# Exploring an antibody interface with the antitoxin RelB

The target is the addiction module antitoxin RelB from the Parcubacteria group: MFEITYHKKIVDDISIISSSHKNAIKKAIEEKLTNSPDFFGKPLQFSLAGLRSLRVGDYRIIFQLKKKEVFIILIAHRSVVYTLVNKRI

The starting antibody Fv, numbered sequentially along each chain: VH: EVQLLESGGGLVQPGGSLRLSCAASGFTFSLYGMSWVRQAPGKGLEWVSAISHEGTRTYYADSVKGRFTISRDNSKNTLYLQMNSLRAEDTAVYYCAKIALLTDTFDFWGQGTLVTVSS VL: DIVMTQSPDSLAVSLGERATINCKSSQSLFDSLEGDNFLAWYQQKPGQPPKLLIYWADIRASGVPDRFSGSGSGTDFTLTISSLQAEDVAVYYCQQTLTYYWTFGQGTKVEIK

All structures and binding effects here are computed, and only experiments could confirm them.

## VH L31V, VH L101M and VL G35S

What happens when two leucines and a glycine are replaced together? The design is predicted to bind worse than the starting antibody, our reference until another design outranks it.

VH Leu31 in CDR-H1 rests against target Leu48 and Ile89, VH Leu101 in CDR-H3 against Ser47, Val85 and Ile89, and VL Gly35 in CDR-L1 skims Arg55 and Arg60. The variant cannot be placed reliably on the target, so its contacts are unknown and no single change can be blamed.

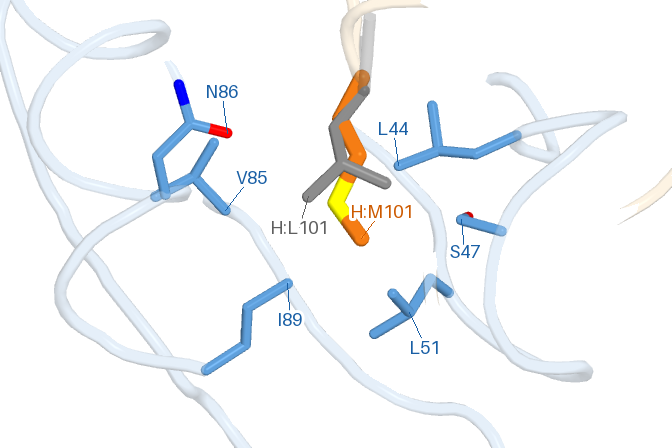
VH L101M near target Ser47, Val85 and Ile89, with the old side chain gray, the new one orange and target residues blue. The close-ups each come from a single predicted structure, whose polar contacts are dashed; the text counts only contacts that most of the models share.

## VL F30Y

What does a hydroxyl add to this CDR-L1 ring? The change is predicted to be tolerated, with no clear gain, so the reference stays.

VL Phe30 only brushes target Arg55, whereas tyrosine hydrogen-bonds to it. The new bond may merely replace bonds to water.

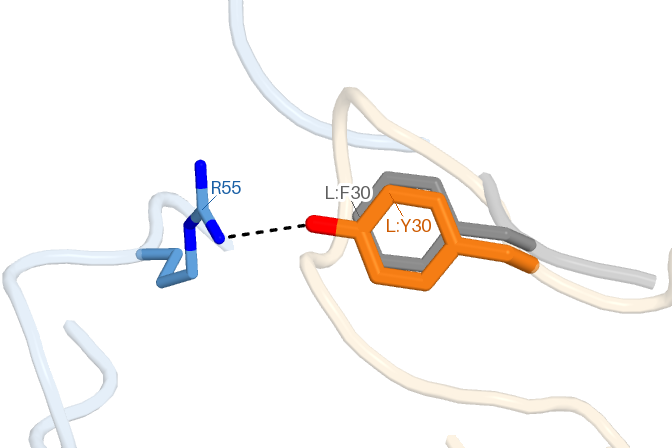
VL F30Y beside target Arg55.

## VH S52N, VL L33Q and VL D36E

How do three polar replacements fare together? The modelled interaction gets stronger, and this design becomes the reference.

In CDR-H2, VH Asn52 lies against target Phe46, as serine did. In CDR-L1, VL Leu33 only grazed target residues 39 to 42 and Arg55, while glutamine hydrogen-bonds to the Phe39 backbone. VL Glu36 keeps aspartate's salt bridges to Arg60 and Arg78, and its longer chain also lies along Arg78. The backbone of VL Ser32 gains a hydrogen bond to Arg55. A closer polar fit of CDR-L1 is a plausible cause, though the credit belongs to the set.

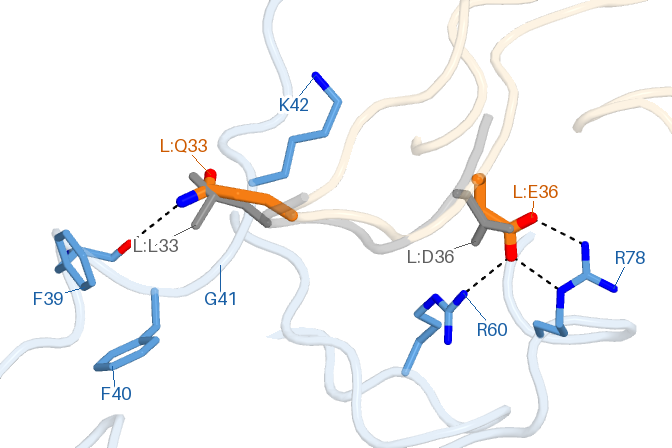
VL L33Q and D36E with target Phe39, Lys42, Arg60 and Arg78.

## VL Y55W

How does a larger ring suit this framework position? The variant ranks lower.

VL Tyr55 and its tryptophan replacement both sit against target Tyr82, so the contacts do not explain the drop.

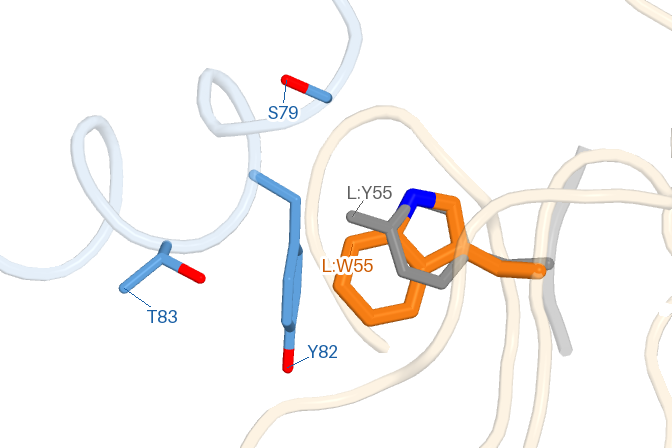
VL Y55W with target Ser79, Tyr82 and Thr83.

## VH Y32T, VL F38G and VL D58I

What follows from replacing two rings and an acid? The design is predicted to bind far worse.

VH Tyr32 in CDR-H1 hydrogen-bonds to target Asn86, but threonine only grazes Phe46. Glycine gives up VL Phe38's faint contact with Lys42. In CDR-L2, uncharged isoleucine cannot keep VL Asp58's salt bridge to Arg78. VH Leu31 also loses Ile89, and VL Glu34 its bond to Ser53. These losses probably add up, but their shares are unknown.

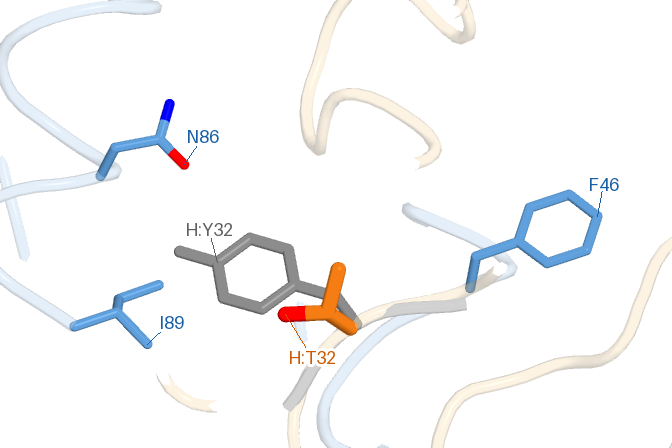
VH Y32T with target Phe46, Asn86 and Ile89.

## VL G35Q

What if the CDR-L1 glycine gains a long polar side chain? The modelled interaction gets weaker.

VL Gly35 skims target Arg55 and Arg60. Glutamine settles against Arg55, but the backbone bond from VL Ser32 to that arginine disappears. The added side chain may disturb an arrangement that glycine permits.

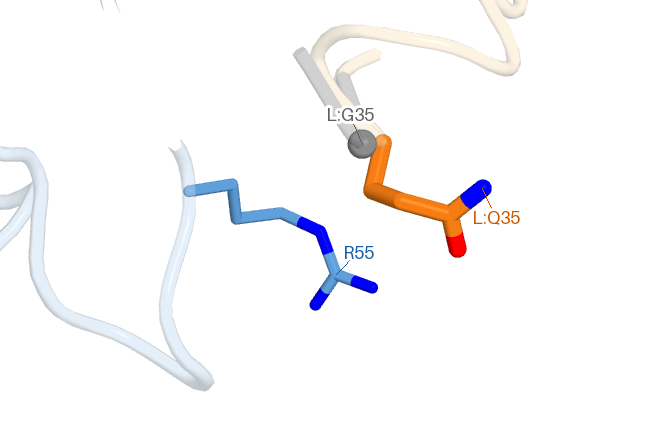
VL G35Q beside target Arg55.

## VH D107N, VH F108Y and VL F38L

How do three fairly conservative swaps combine? Together they are predicted to be damaging.

In CDR-H3, VH Asn107 retains aspartate's hydrogen bond and close contact with target Tyr82, and neither ring at VH 108 engages the target consistently. VL Leu38, like phenylalanine, only brushes Lys42. However, VL Glu34 trades its Ser53 hydrogen bond and Arg60 salt bridge for a salt bridge to Lys42. That shift may be the cost, though it cannot be traced to one change.

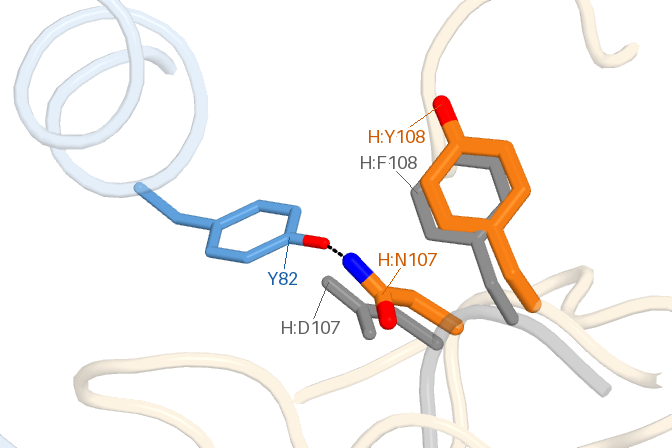
VH D107N and F108Y with target Tyr82.

## VL E34Y

Can an aromatic residue stand in for this CDR-L1 acid? The variant is predicted to bind worse.

VL Glu34 touches target Lys42, hydrogen-bonds to Ser53 and holds Arg60 through both its backbone and a salt bridge. Tyrosine keeps the backbone bond, rests against Lys42 and Ser53, and bonds to the Lys42 backbone. The salt bridge and Ser53 bond vanish, as does VL Ser32's bond to Arg55, suggesting that a carboxylate suits this basic patch better.

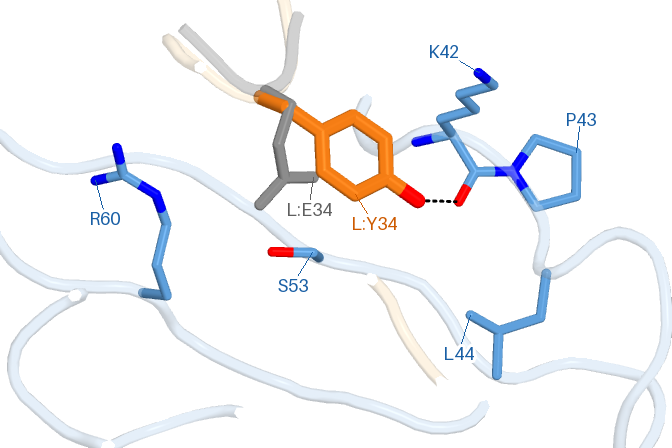
VL E34Y with target Lys42, Ser53 and Arg60.

## VH T103I

What does a hydrophobic side chain do at this CDR-H3 position? The design is predicted to bind far better and becomes the reference.

VH Thr103 and isoleucine both lie against target Tyr82. Isoleucine keeps threonine's branched shape but exchanges the hydroxyl for an ethyl group. With no new partner to explain the gain, the likely reason is better nonpolar cover for the ring, without the cost of burying a polar group.

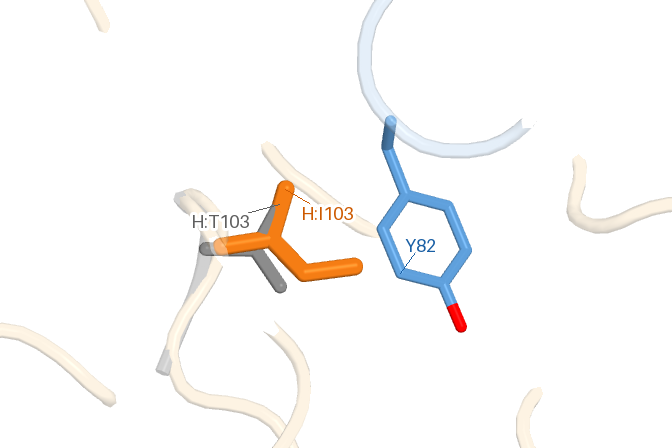
VH T103I beside target Tyr82.

## VH I51V

Does one carbon matter at this CDR-H2 position? The variant ranks about level with the reference and is not kept.

Isoleucine and valine at VH 51 both have only marginal contact with target Phe46, so the extra carbon probably contributes little.

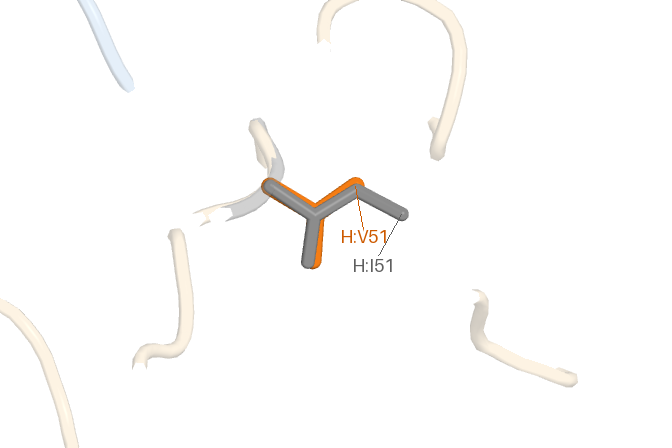
VH I51V, with no target residue close enough to be drawn.

## VH H53A

What happens when a CDR-H2 histidine is cut back to a methyl group? The change is predicted to be advantageous and joins the reference.

VH His53 lies against target Phe46, Ser47 and Leu48 and hydrogen-bonds to the backbone of the first two. Alanine retains only the backbone-to-backbone bond with Phe46 and the contact with Ser47, but neighboring VH Glu54 now bonds to the Ala49 backbone. Removing the ring may let the two loops settle together more comfortably.

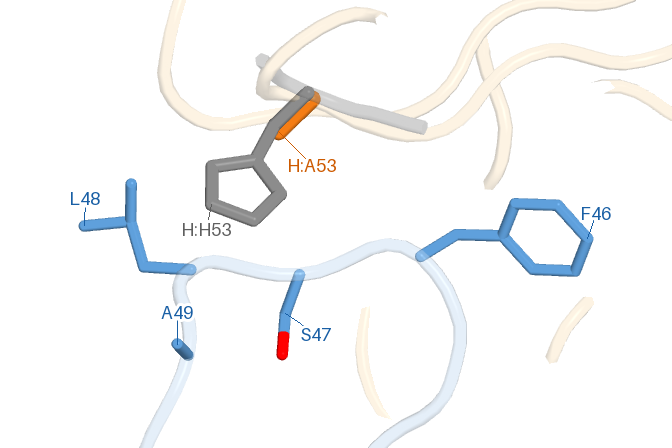
VH H53A with target Phe46, Ser47, Leu48 and Ala49.

## VL E34M, VL G35Q and VL A61E

How do two CDR-L1 changes fare alongside a new acid in CDR-L2? The modelled interaction gets much weaker.

Methionine at VL 34 rests against target Lys42 but loses all of glutamate's bonds to Ser53 and Arg60. VL Gln35 again meets Arg55 as VL Ser32's bond disappears. VL Glu61 grazes Tyr82, where alanine had no lasting contact. VH Leu102 gains contact with Val85, which seems a poor return for the lost polar network.

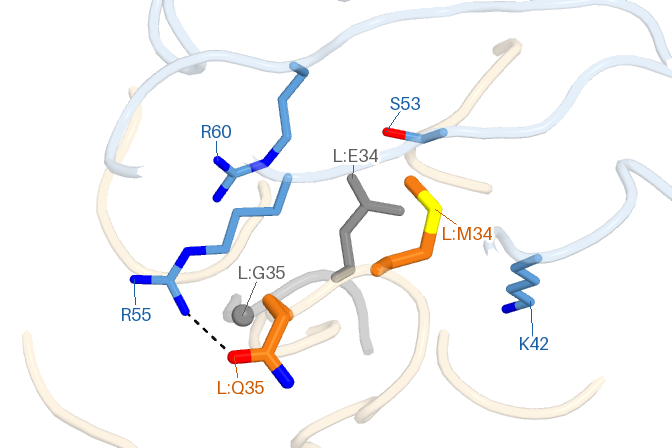
VL E34M and G35Q with target Lys42, Ser53, Arg55 and Arg60.

## VL E34M

What does the methionine do alone? It ranks lower than the reference.

VL Met34 lies against target Lys42 and Ser53 and keeps the backbone bond to Arg60, but loses glutamate's salt bridge and Ser53 hydrogen bond. VH Leu102 gains Val85 and VL Asp31 draws closer to Lys42. As with tyrosine, nonpolar contact apparently fails to replace the acid.

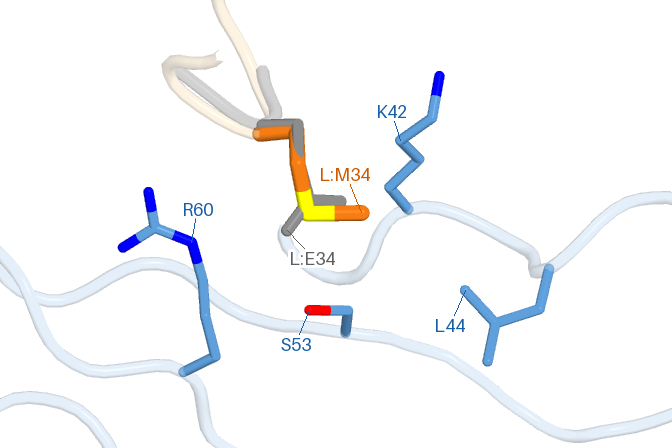
VL E34M with target Lys42, Leu44, Ser53 and Arg60.

## VL F38Y

How does a hydroxyl fare on this other CDR-L1 ring? Predicted binding is essentially unchanged, and the reference stands.

VL Phe38 only brushes target Lys42, while tyrosine hydrogen-bonds to it. Here too, the bond may only repay the cost of displacing water.

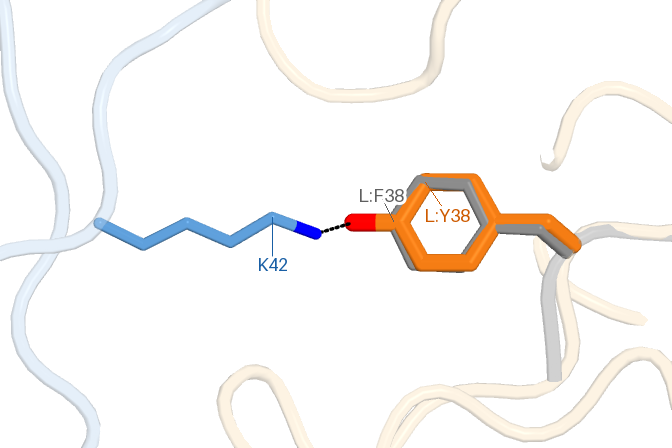
VL F38Y beside target Lys42.

## VL E34M, VL G35Q and VL F38Y

What happens when these three familiar changes meet? The combination ranks about the same as the reference and is not adopted.

VL Met34 touches target Lys42 and Ser53 and keeps only the backbone bond to Arg60. VL Gln35 lies against Arg55, VL Ser32 loses its bond, and VL Tyr38 bonds to Lys42. Separately, the first two changes ranked lower and the third was neutral, so their effects do not simply add. Tyrosine may support the altered loop, but the contacts leave this unsettled.

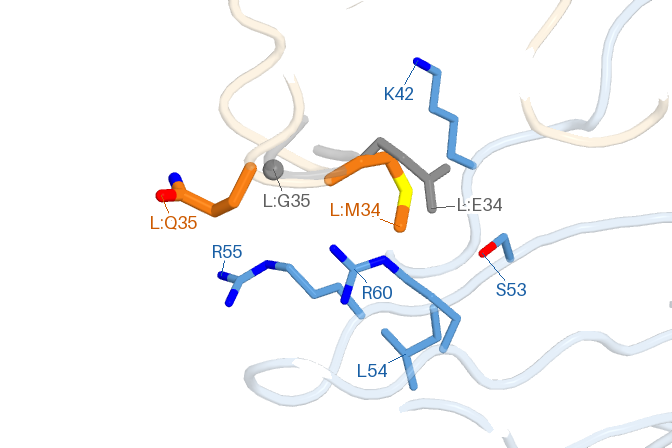
VL E34M and G35Q with target Lys42, Ser53, Arg55 and Arg60.

## VL Y55D

Can a small acid take the framework tyrosine's place? The change is predicted to be severely damaging.

VL Tyr55 lies against target Tyr82, which aspartate hardly reaches, and a new contact between VH Glu54 and Leu48 does not compensate. Since tryptophan also ranked lower, the site seems to prefer a ring of tyrosine's size and shape.

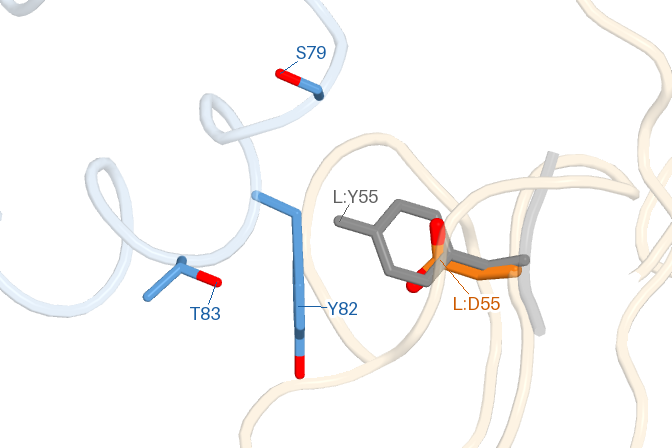
VL Y55D with target Ser79, Tyr82 and Thr83.

## VL A61E

What does the CDR-L2 glutamate do by itself? It is predicted to be tolerated, without benefit, and is not kept.

VL Ala61 has no lasting target contact and glutamate only grazes target Tyr82, so the position is probably too peripheral to matter alone.

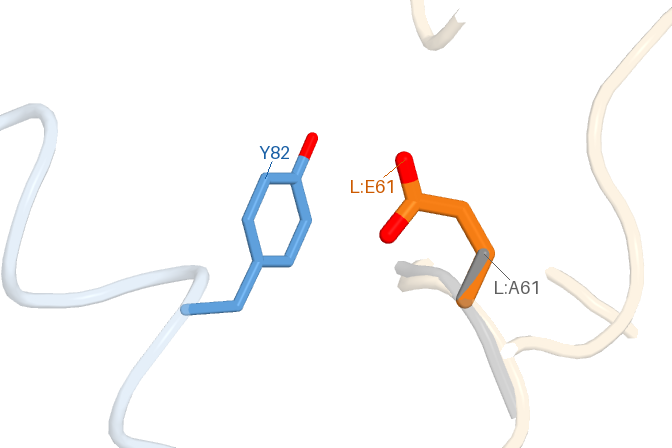
VL A61E near target Tyr82.

## VL G35T

How does a short, branched side chain compare with glycine? The design is predicted to bind worse.

VL Thr35 touches and hydrogen-bonds to target Arg55, which glycine only skimmed. VH Glu54 gains contact with Leu48 and VL Glu34 with Lys42. Yet VL Ser32 loses its backbone bond to Arg55, as it did with glutamine, which suggests that side chains here compete with the loop's existing hold.

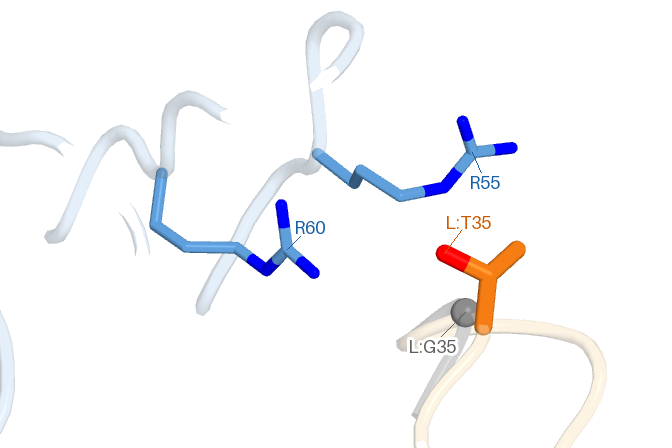
VL G35T with target Arg55 and Arg60.

## The resulting design and what RelB favors

The best design overall carries VH S52N, H53A and T103I with VL L33Q and D36E. It has a confidently modelled interface and is predicted to bind far better than the start.

Its sequences are: VH: EVQLLESGGGLVQPGGSLRLSCAASGFTFSLYGMSWVRQAPGKGLEWVSAINAEGTRTYYADSVKGRFTISRDNSKNTLYLQMNSLRAEDTAVYYCAKIALLIDTFDFWGQGTLVTVSS VL: DIVMTQSPDSLAVSLGERATINCKSSQSLFDSQEGENFLAWYQQKPGQPPKLLIYWADIRASGVPDRFSGSGSGTDFTLTISSLQAEDVAVYYCQQTLTYYWTFGQGTKVEIK

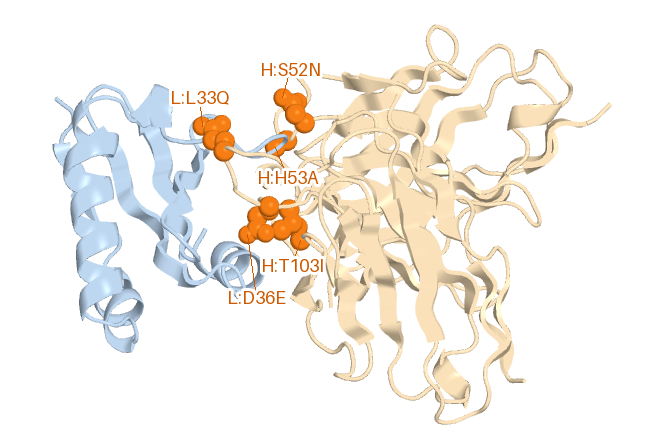
The whole final complex, with the target pale blue, the binder pale orange and side chains that differ from the start as orange spheres.

Around target Tyr82, the predictions favor hydrophobic and aromatic cover: isoleucine at VH 103, the clearest single gain, and tyrosine at VL 55. VH Asp107 adds a hydrogen bond.

Target Phe46 is surrounded by VH Ala50, Asn52, Tyr59 and Ile99 and by VL Tyr100 and Trp102, while VH Gly33 and Ala53 bond to its backbone. Small alanine is favored over histidine at VH 53. Nearby, VH Leu31, Leu101 and Leu102 cover nonpolar target residues and VH Tyr32 bonds to Asn86, though none of these was tested alone.

The target's basic face is matched by acids: VL Asp31 for Lys42, Glu34 for Arg60, Glu36 for Arg60 and Arg78, and Asp58 for Arg78. Glycine at VL 35 appears to preserve VL Ser32's backbone bond to Arg55.

The predictions argue against removing the VL 34 acid or enlarging VL 35 in isolation, and against tryptophan or aspartate at VL 55. Extra hydrogen bonds from tyrosines at VL 30 or 38 bring no predicted gain alone, so a new contact is best judged by what it costs and what it displaces.